Designing a nanobody against an LprI-like protein from Paraburkholderia

The target is the lysozyme inhibitor LprI-like N-terminal domain-containing protein from Paraburkholderia.

Target sequence, possibly one domain of the protein: MAQELDKKFSEIEREVAIGDKDRRANGEPEATPYLKKAQANWKRYRDNQCYARTYEVGPASLRFVEFWDCMARVTRNRLNELTTANED

Starting nanobody, numbered sequentially along the chain: QVQLVESGGGLVQAGGSLRLSCTASGRIDDDYALAWFRQAPGKEREFLATVSWADSSTYYMDSVKGRFTISRDKGKNTVYLQMDSLKPEDTAVYYCTAYRIGSGKLLYWGQGTQVTVSS

Here is the predicted structure of the unmutated complex.
């Protein structure tokens, strides 16, 4: 799951970087820095949301499982988001 | 199946340090997380710390944060628990476990290693 997302993001990043050449030629701002910041902010969101969720459960074994299931669920949602955003 | 063997337990004086190892049989896939639990006599198992096999992301219970460090070495197929500033209340059997992320309930357990902290 995490590897699949990283692969998809890298594909998008490469496509945007190609477009940035045209943007620079036309005097337009580059998109790649904002794309990278968005993904870094999403990782912080994922970690914090899943940490917070563990405080909602009681037994220690449930906290361990809930943390990683949350991490997987949020990552899958992000992968779906990036994949469907590329469809026309 | 994943089989886990813990080692590195023993007797240590309060204030001391100990490093536990947990070696898995075969190769662990990147969709696994590894964790350390402990169980003192008459108490329920207590979750301590966990690490992602894929990217080394960690999560610590507040009771051990700052004193215990979980890490993993893919080359040795091993997860570690570095325990510092040990106290008599850390005396327990320490267990390693593996969880396939997203499986819901698929947990594998080692047989445990005894840690005894004397005052």
């Amino acid at each position: 799951m995490a590897q699949e997302l990283d692969k998809k993001f890298s594909e998008i990043e490469r496509e945007v970087a190609i477009g940035d050449k045209d943007r620079r030629a036309n005097g337009e701002p580059e998109a790649t820095p904002y794309l990278k910041k968005a993904q870094a902010n999403w990782k912080r969101y994922r970690d914090n949301q899943c940490y917070a969720r563990t405080y909602e459960v009681g037994p220690a074994s449930l906290r361990f499982v809930e943390f990683w299931d949350c991490m997987a669920r949020v990552t899958r949602n992000r992968l779906n988001e990036l994949t469907t955003a590329n469809e026309d | 199946q994943v089989q886990l063997v813990e080692s590195g337990g023993g007797l240590v004086q309060a204030g001391g340090s100990l490093r536990l190892s947990c070696t898995a049989s075969g190769r662990i896939d990147d969709d696994y997380a590894l964790a350390w639990f402990r169980q003192a006599p008459g108490k329920e198992r207590e979750f301590l710390a966990t690490v992602s096999w894929a990217d080394s992301s960690t999560y610590y219970m507040d009771s051990v944060k700052g004193r215990f460090t979980i890490s993993r070495d893919k080359g040795k197929n091993t997860v570690y628990l570095q325990m510092d500033s040990l106290k008599p209340e850390d005396t327990a059997v320490y267990y390693c476990t593996a969880y396939r992320i997203g499986s819901g309930k698929l947990l594998y357990w080692g047989q445990g290693t005894q840690v005894t902290v004397s005052s």

All structures and binding outcomes here come from prediction, and none has been measured.

1. What does L34→M do in the nanobody's CDR1? It is predicted to be tolerated, with no clear gain, so the starting design remains the current lead. Neither leucine nor methionine makes steady contact with the target here. Elsewhere, the binder's L106 takes over from L107 against target F64, exchanging one hydrophobic contact for a similar one.

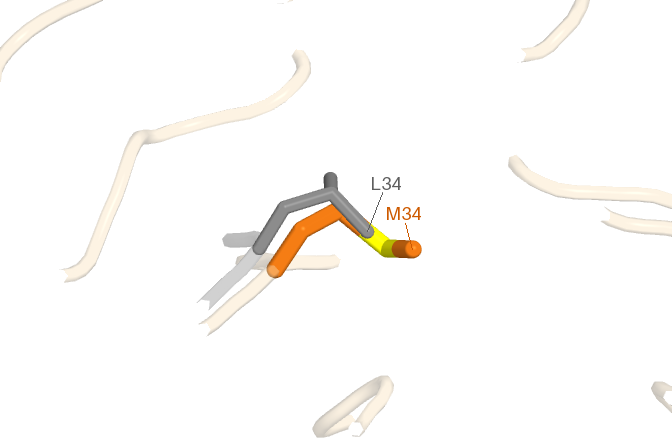
L34→M, with no target residue near enough to draw; close-ups show the old side chain in gray, the new one in orange and target residues in blue. These views use one predicted model apiece and draw its polar contacts as dashes; only those that persist from model to model count as bonds in the text.

2. How does the binder fare with Y59→W in CDR2 and L107→F in CDR3? Predicted binding is about level, and neither substitution is kept. Like the tyrosine, W59 rests against target Y51, T54 and F67, but it gives up the hydrogen bond to T54 and reaches R63. F107 loses the leucine's contact with target F64, and binder M61 leaves R63. The gains and losses may roughly cancel.

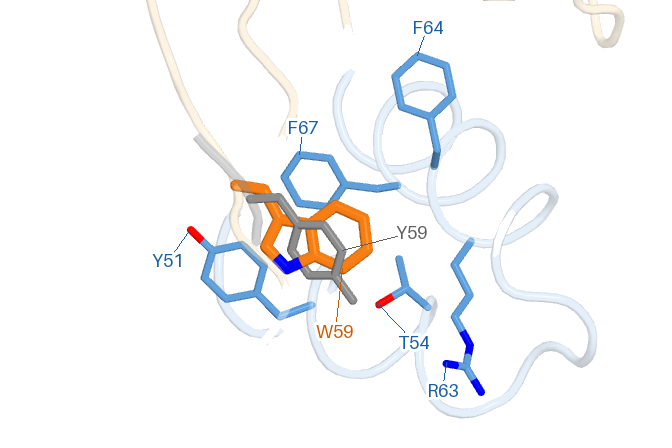
Y59→W beside target Y51, T54, R63, F64 and F67.

3. What follows from T58→V in CDR2? The variant is neither a better nor a poorer predicted binder, and the current lead stands. The backbone of T58 hydrogen-bonds to target Y51, whereas the similarly shaped valine has no steady contact. Binder M61 again leaves target R63. Both contacts appear dispensable in this design.

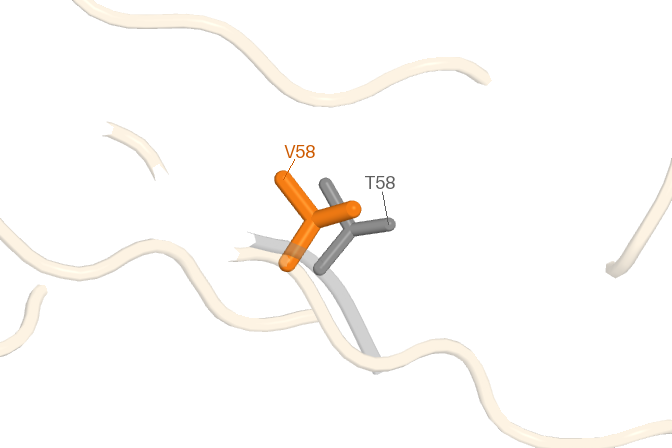
T58→V, with no target residue within drawing range.

4. What happens when D30→S in CDR1 is paired with G104→T in CDR3? The pair is predicted to be damaging and is dropped. D30 originally touches and hydrogen-bonds to target Q3, while G104 has no steady partner. The variant cannot be placed reliably on the target, so its contacts are unknown. Threonine could crowd the site or restrict a loop that needs glycine's flexibility, but this variant cannot separate the two substitutions.

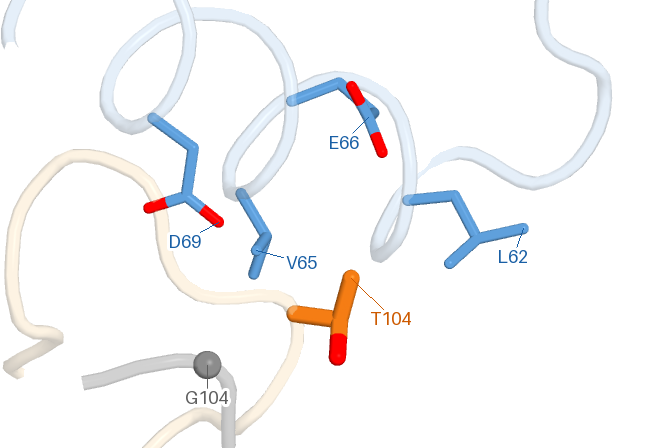
G104→T, with the variant laid onto the earlier design's pose, near target L62, V65, E66 and D69.

5. How does I101→M in CDR3 compare with the current lead? It is predicted to be tolerated but is not adopted. Both hydrophobic side chains lie against target W68. Binder D55 gains a salt bridge to target R46, while binder T97 leaves target F64 and binder Y99 fits less closely against target D69. Position 101 seems to allow some variety in shape.

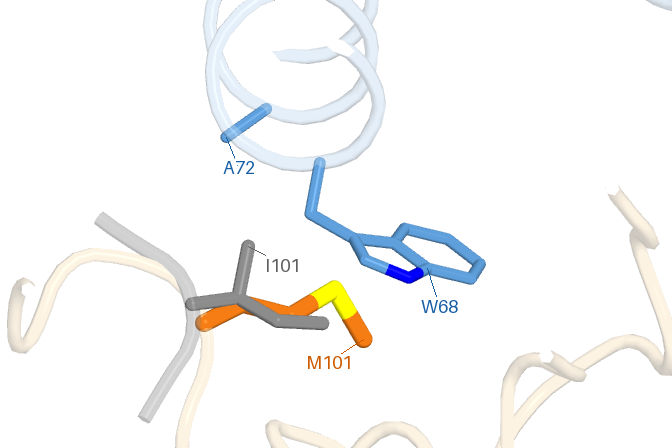
I101→M next to target W68 and A72.

6. What does D30→S do on its own? Predicted binding is essentially unchanged, and the current lead stays. Serine only grazes target Q3, without the aspartate's hydrogen bond, and binder Y99 loses its close fit against target D69. The bond to Q3 therefore looks optional, which suggests that the setback in variant 4 comes from G104→T or from the combination.

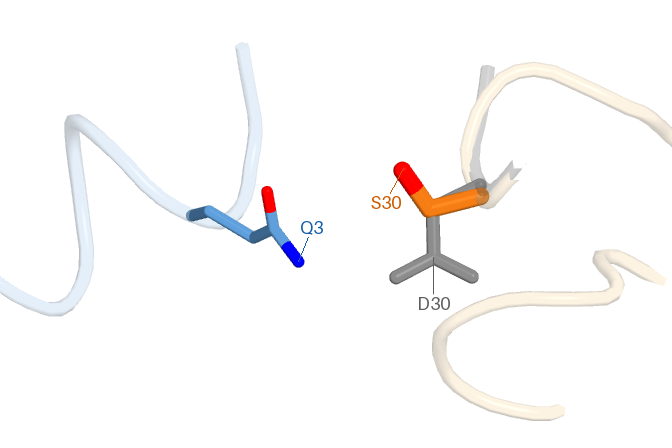
D30→S beside target Q3.

7. What is the effect of T58→F in CDR2 together with G102→M in CDR3? This variant is a poorer predicted binder and is set aside. In the current lead, the backbones of T58 and G102 hydrogen-bond to target Y51 and D69, respectively. The variant has no dependable modelled position. Variant 3 loses the Y51 bond harmlessly, so added bulk or a disturbed loop near D69 is a likelier cause, though neither substitution can be singled out.

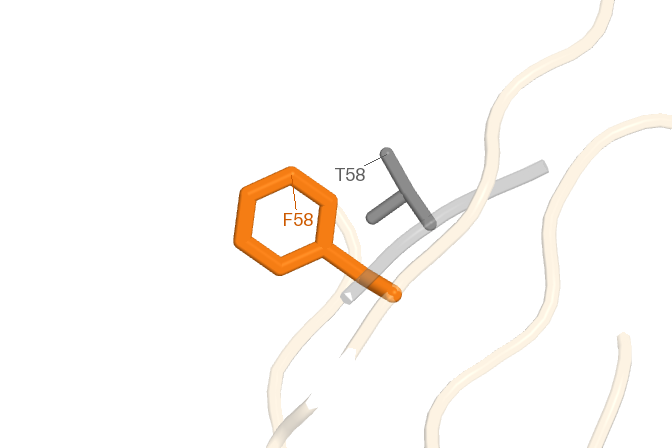
T58→F, with no target residue close enough to appear.

8. How does the design respond to T50→Y in CDR2? The substitution is predicted to be damaging, so threonine stays. T50 sits against target F64 and W68 and hydrogen-bonds to W68. With tyrosine, the prediction settles on no clear binding arrangement. A small polar side chain probably fits beside these target rings in a way that another large ring cannot.

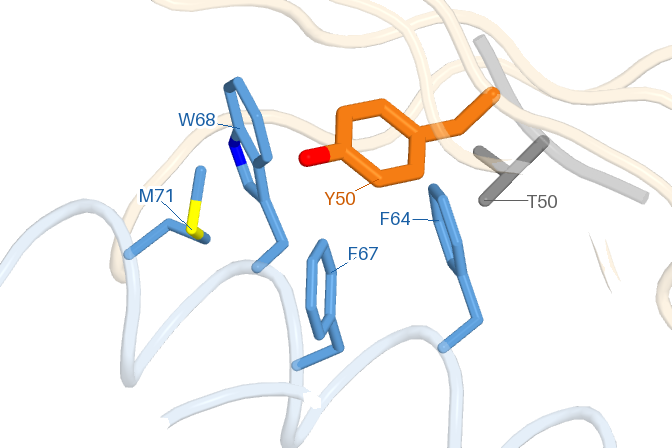
T50→Y among target F64, F67, W68 and M71.

9. What comes of combining Y59→F in CDR2 with T97→Q in CDR3? The result is a better predicted binder and becomes the current lead. Without its hydroxyl, residue 59 loses its hydrogen bond and contact with target T54, keeps Y51 and F67, and reaches W68 and M71, a largely hydrophobic setting that suits phenylalanine. Q97 touches target F64 as threonine does.

The binder's framework also engages further: F47 meets target R63, M61 meets target Y55, and the D62 backbone hydrogen-bonds to that same tyrosine. Binder L107 leaves target F64. The broader fit may explain the gain, but neither substitution can take sole credit.

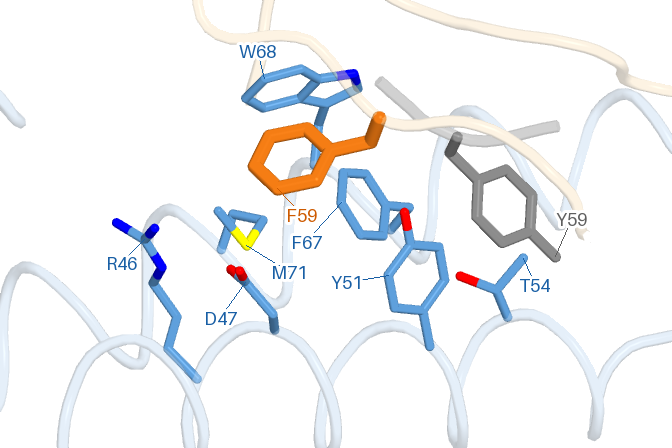
Y59→F with target residues including Y51, T54, F67, W68 and M71.

10. Where does Y99→V in CDR3 leave the design? It is a much poorer predicted binder, and the substitution is discarded. Y99 lies across target F64, V65, W68 and D69 and hydrogen-bonds to D69. The valine variant yields no trustworthy complex. Valine has neither the reach nor the hydroxyl of tyrosine, and either loss could matter.

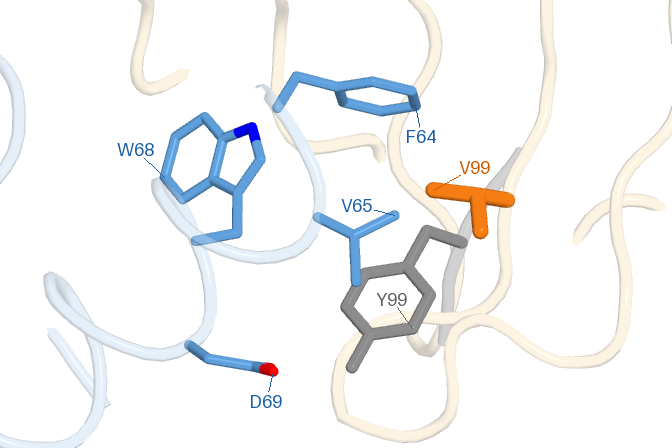
Y99→V facing target F64, V65, W68 and D69.

11. And what of Y99→F at the same position? This is predicted to be severely damaging, and tyrosine is retained. Once more the binder cannot be positioned with confidence. Phenylalanine preserves the ring and removes only the hydroxyl, which points to the hydrogen bond with target D69 as important. The same chemical change is part of an improvement at position 59, so a hydroxyl's value appears to depend on its partner.

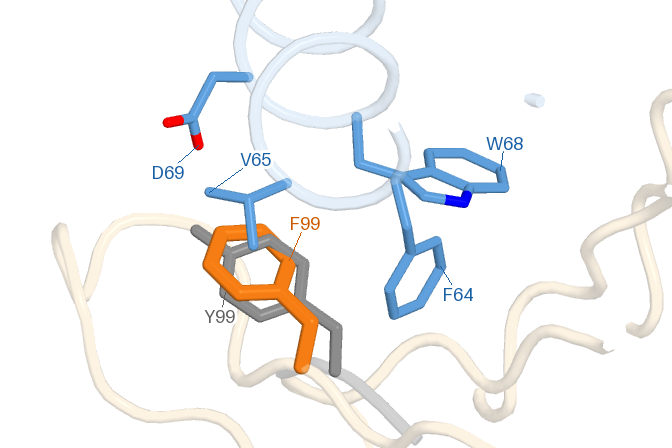
Y99→F alongside target F64, V65, W68 and D69.

12. What does L34→V in CDR1 bring? It is predicted to be advantageous and joins the current lead. Leucine and valine each only brush target F64, and binder L106 loses contact with target S61, so the contacts do not explain the gain. Position 34 usually faces a nanobody's core, where a smaller, branched residue might adjust how its neighbours are presented.

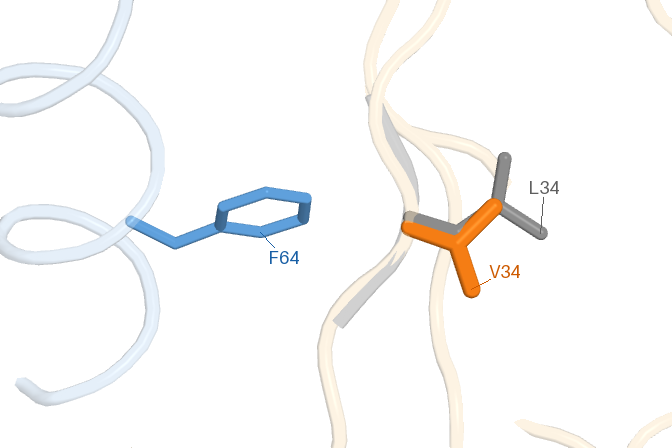
L34→V near target F64.

13. How do A54→T in CDR2 and Y99→L in CDR3 perform together? They give a poorer predicted binder and are not kept. Binder residue 54 only skims target Q3 in either form. L99 maintains contact with target F64, V65 and W68 but loses D69 and its hydrogen bond. Binder F59 shifts from target W68 and M71 toward T54, binder M61 trades target Y51 for R63, and binder D62 adds a hydrogen bond to target Y55.

The missing bond to D69 is common to every replacement of Y99, making it a plausible cause. Why this variant suffers less than the valine and phenylalanine ones is unclear, since A54→T is also present.

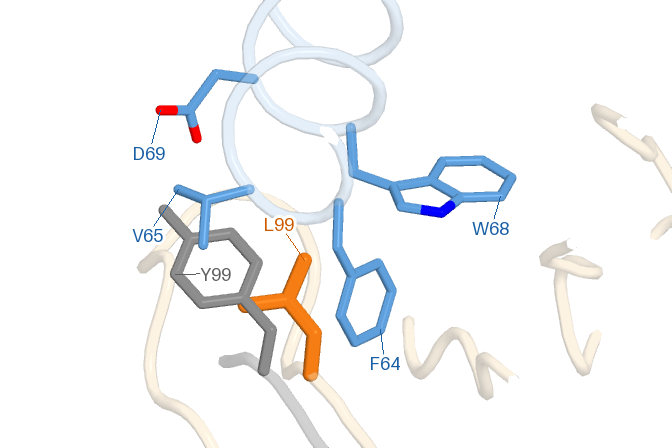
Y99→L against target F64, V65, W68 and D69.

14. What is the outcome of K105→R in CDR3? The substitution is predicted to be neutral, leaving the current lead as it is. Neither side chain has a steady partner on the target, and both are positively charged, so the interface has little reason to change.

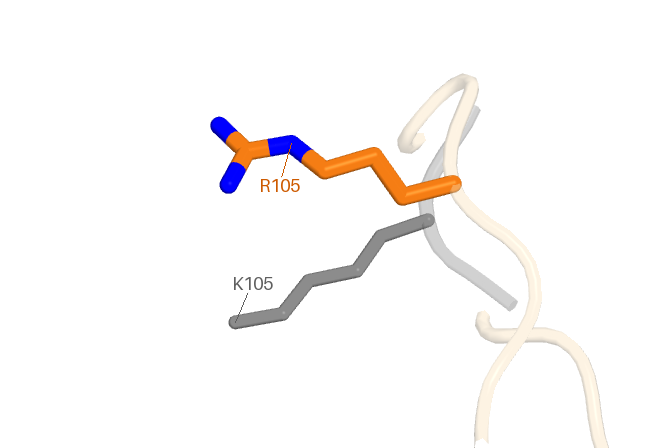
K105→R, with no target residue near enough to show.

15. How does F59→I in CDR2 turn out? It is predicted to be damaging, and phenylalanine stays. In the current lead, F59 spans target D47, Y51, F67, W68 and M71, while isoleucine reaches only Y51 and F67. Binder M61 loses target T54 and Y55, and the hydrogen bonding of binder D62 moves from target Y55 to Y51. Since tyrosine and tryptophan are also accommodated in earlier designs, this patch seems to favor a broad aromatic ring over hydrophobicity alone.

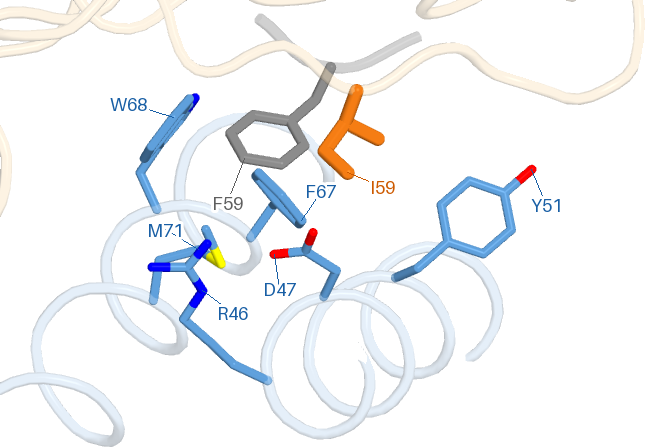
F59→I with target R46, D47, Y51, F67, W68 and M71.

16. What results from A33→F in CDR1? The variant is a far poorer predicted binder and is abandoned. The methyl group of A33 nestles against target F64 and W68, and with phenylalanine no convincing complex emerges. As at position 50, the target's own rings probably leave too little room for another.

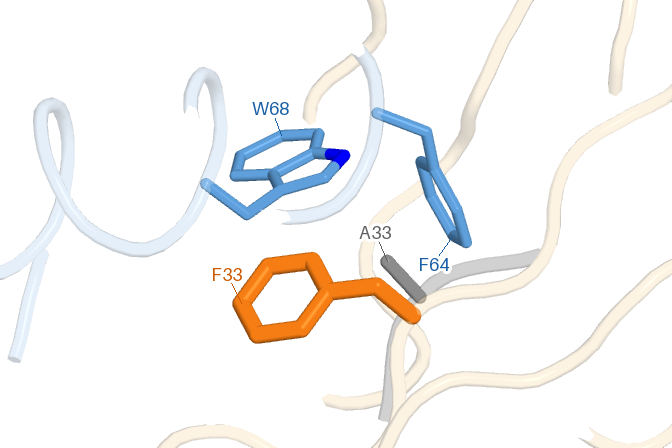
A33→F next to target F64 and W68.

17. What difference does Q97→M make in CDR3? It is predicted to be strongly damaging, so glutamine remains. Both side chains touch target F64. Elsewhere, binder F37 loses target A60, binder T50 loses target F67, and binder F59 exchanges target W68 for T54. Threonine and glutamine are both polar, so a polar group here may help hold the binding face in shape, but the local contact does not account for so large a drop.

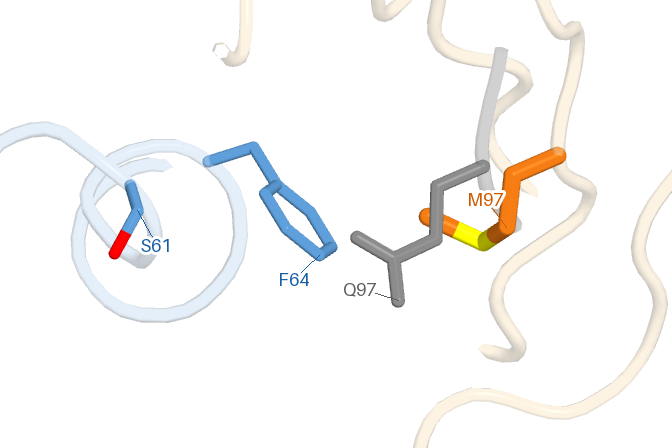
Q97→M beside target S61 and F64.

18. How does A98→E in CDR3 affect the design? It is predicted to be advantageous, and the variant becomes the current lead. Residue 98 has only a glancing contact with target F64 before and after, and no salt bridge to the target appears. The new contact is between the binder's framework R45 and target A60. The benefit may be indirect, perhaps through the shape of CDR3, as the glutamate's own contacts do not explain it.

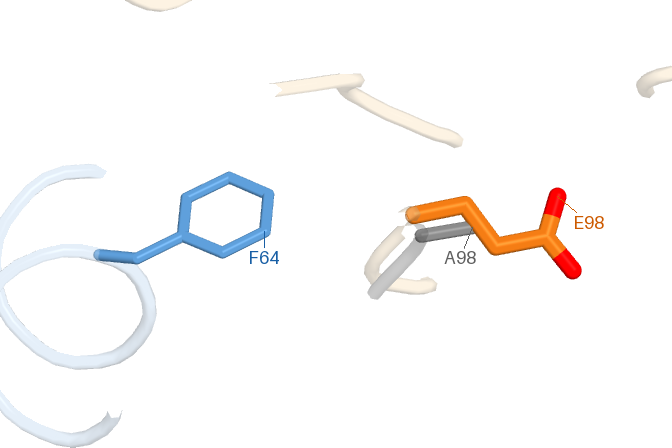
A98→E near target F64.

19. What does S52→H in CDR2 change? It is predicted to be tolerated without clear benefit, and serine is kept. Both residues lie against target W68, and the other contacts hold. This side of W68 apparently has room for a ring, though filling it adds little.

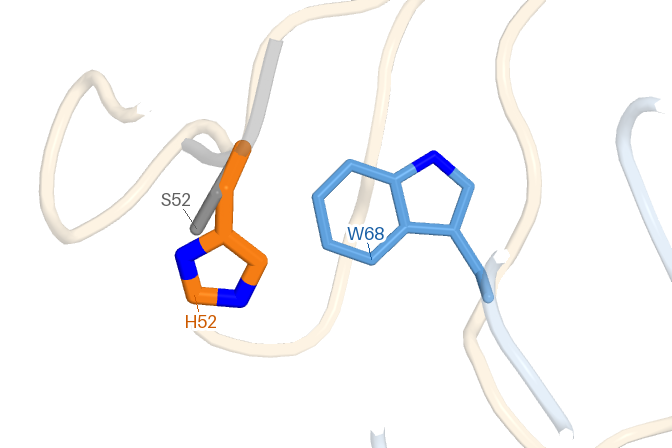
S52→H against target W68.

The best design overall is variant 18, which carries L34→V, Y59→F, T97→Q and A98→E. It is a far better predicted binder than the starting nanobody, and its interface is modelled with confidence.

Final sequence: QVQLVESGGGLVQAGGSLRLSCTASGRIDDDYAVAWFRQAPGKEREFLATVSWADSSTFYMDSVKGRFTISRDKGKNTVYLQMDSLKPEDTAVYYCQEYRIGSGKLLYWGQGTQVTVSS

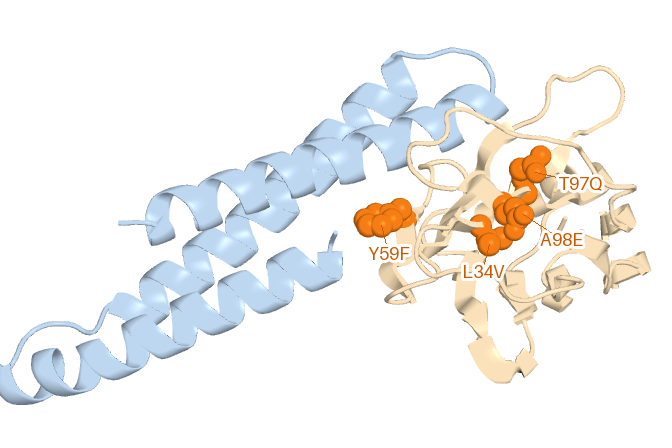
The whole final complex, with the target in pale blue, the binder in pale orange and side chains that differ from the start as orange spheres.

The predictions favor a binder that wraps around F64 and W68 on the target's helical surface. Small binder residues at 33, 35 and 50 fit closely against these rings, with T50 hydrogen-bonding to W68, while hydrophobic F37, F47, I101 and L106 surround them. Tyrosine is favored at binder position 99, where it combines ring contacts with a hydrogen bond to target D69, which the backbone of binder G102 also engages.

An aromatic residue is favored at binder position 59, with phenylalanine covering target Y51, F67, W68 and M71 in the best design. Binder framework residues 60 to 62 extend the interface over target Y51, T54 and Y55. Polar glutamine at 97 fares much better than methionine, and V34 and E98 help despite minimal contact. Binder positions 30, 52, 101 and 105 accept the alternatives tried.

The predictions argue against large rings at binder positions 33 and 50, losing the hydroxyl of Y99, and isoleucine at 59. They also favor leaving the CDR3 glycines at 102 and 104 alone, though that evidence comes only from paired substitutions.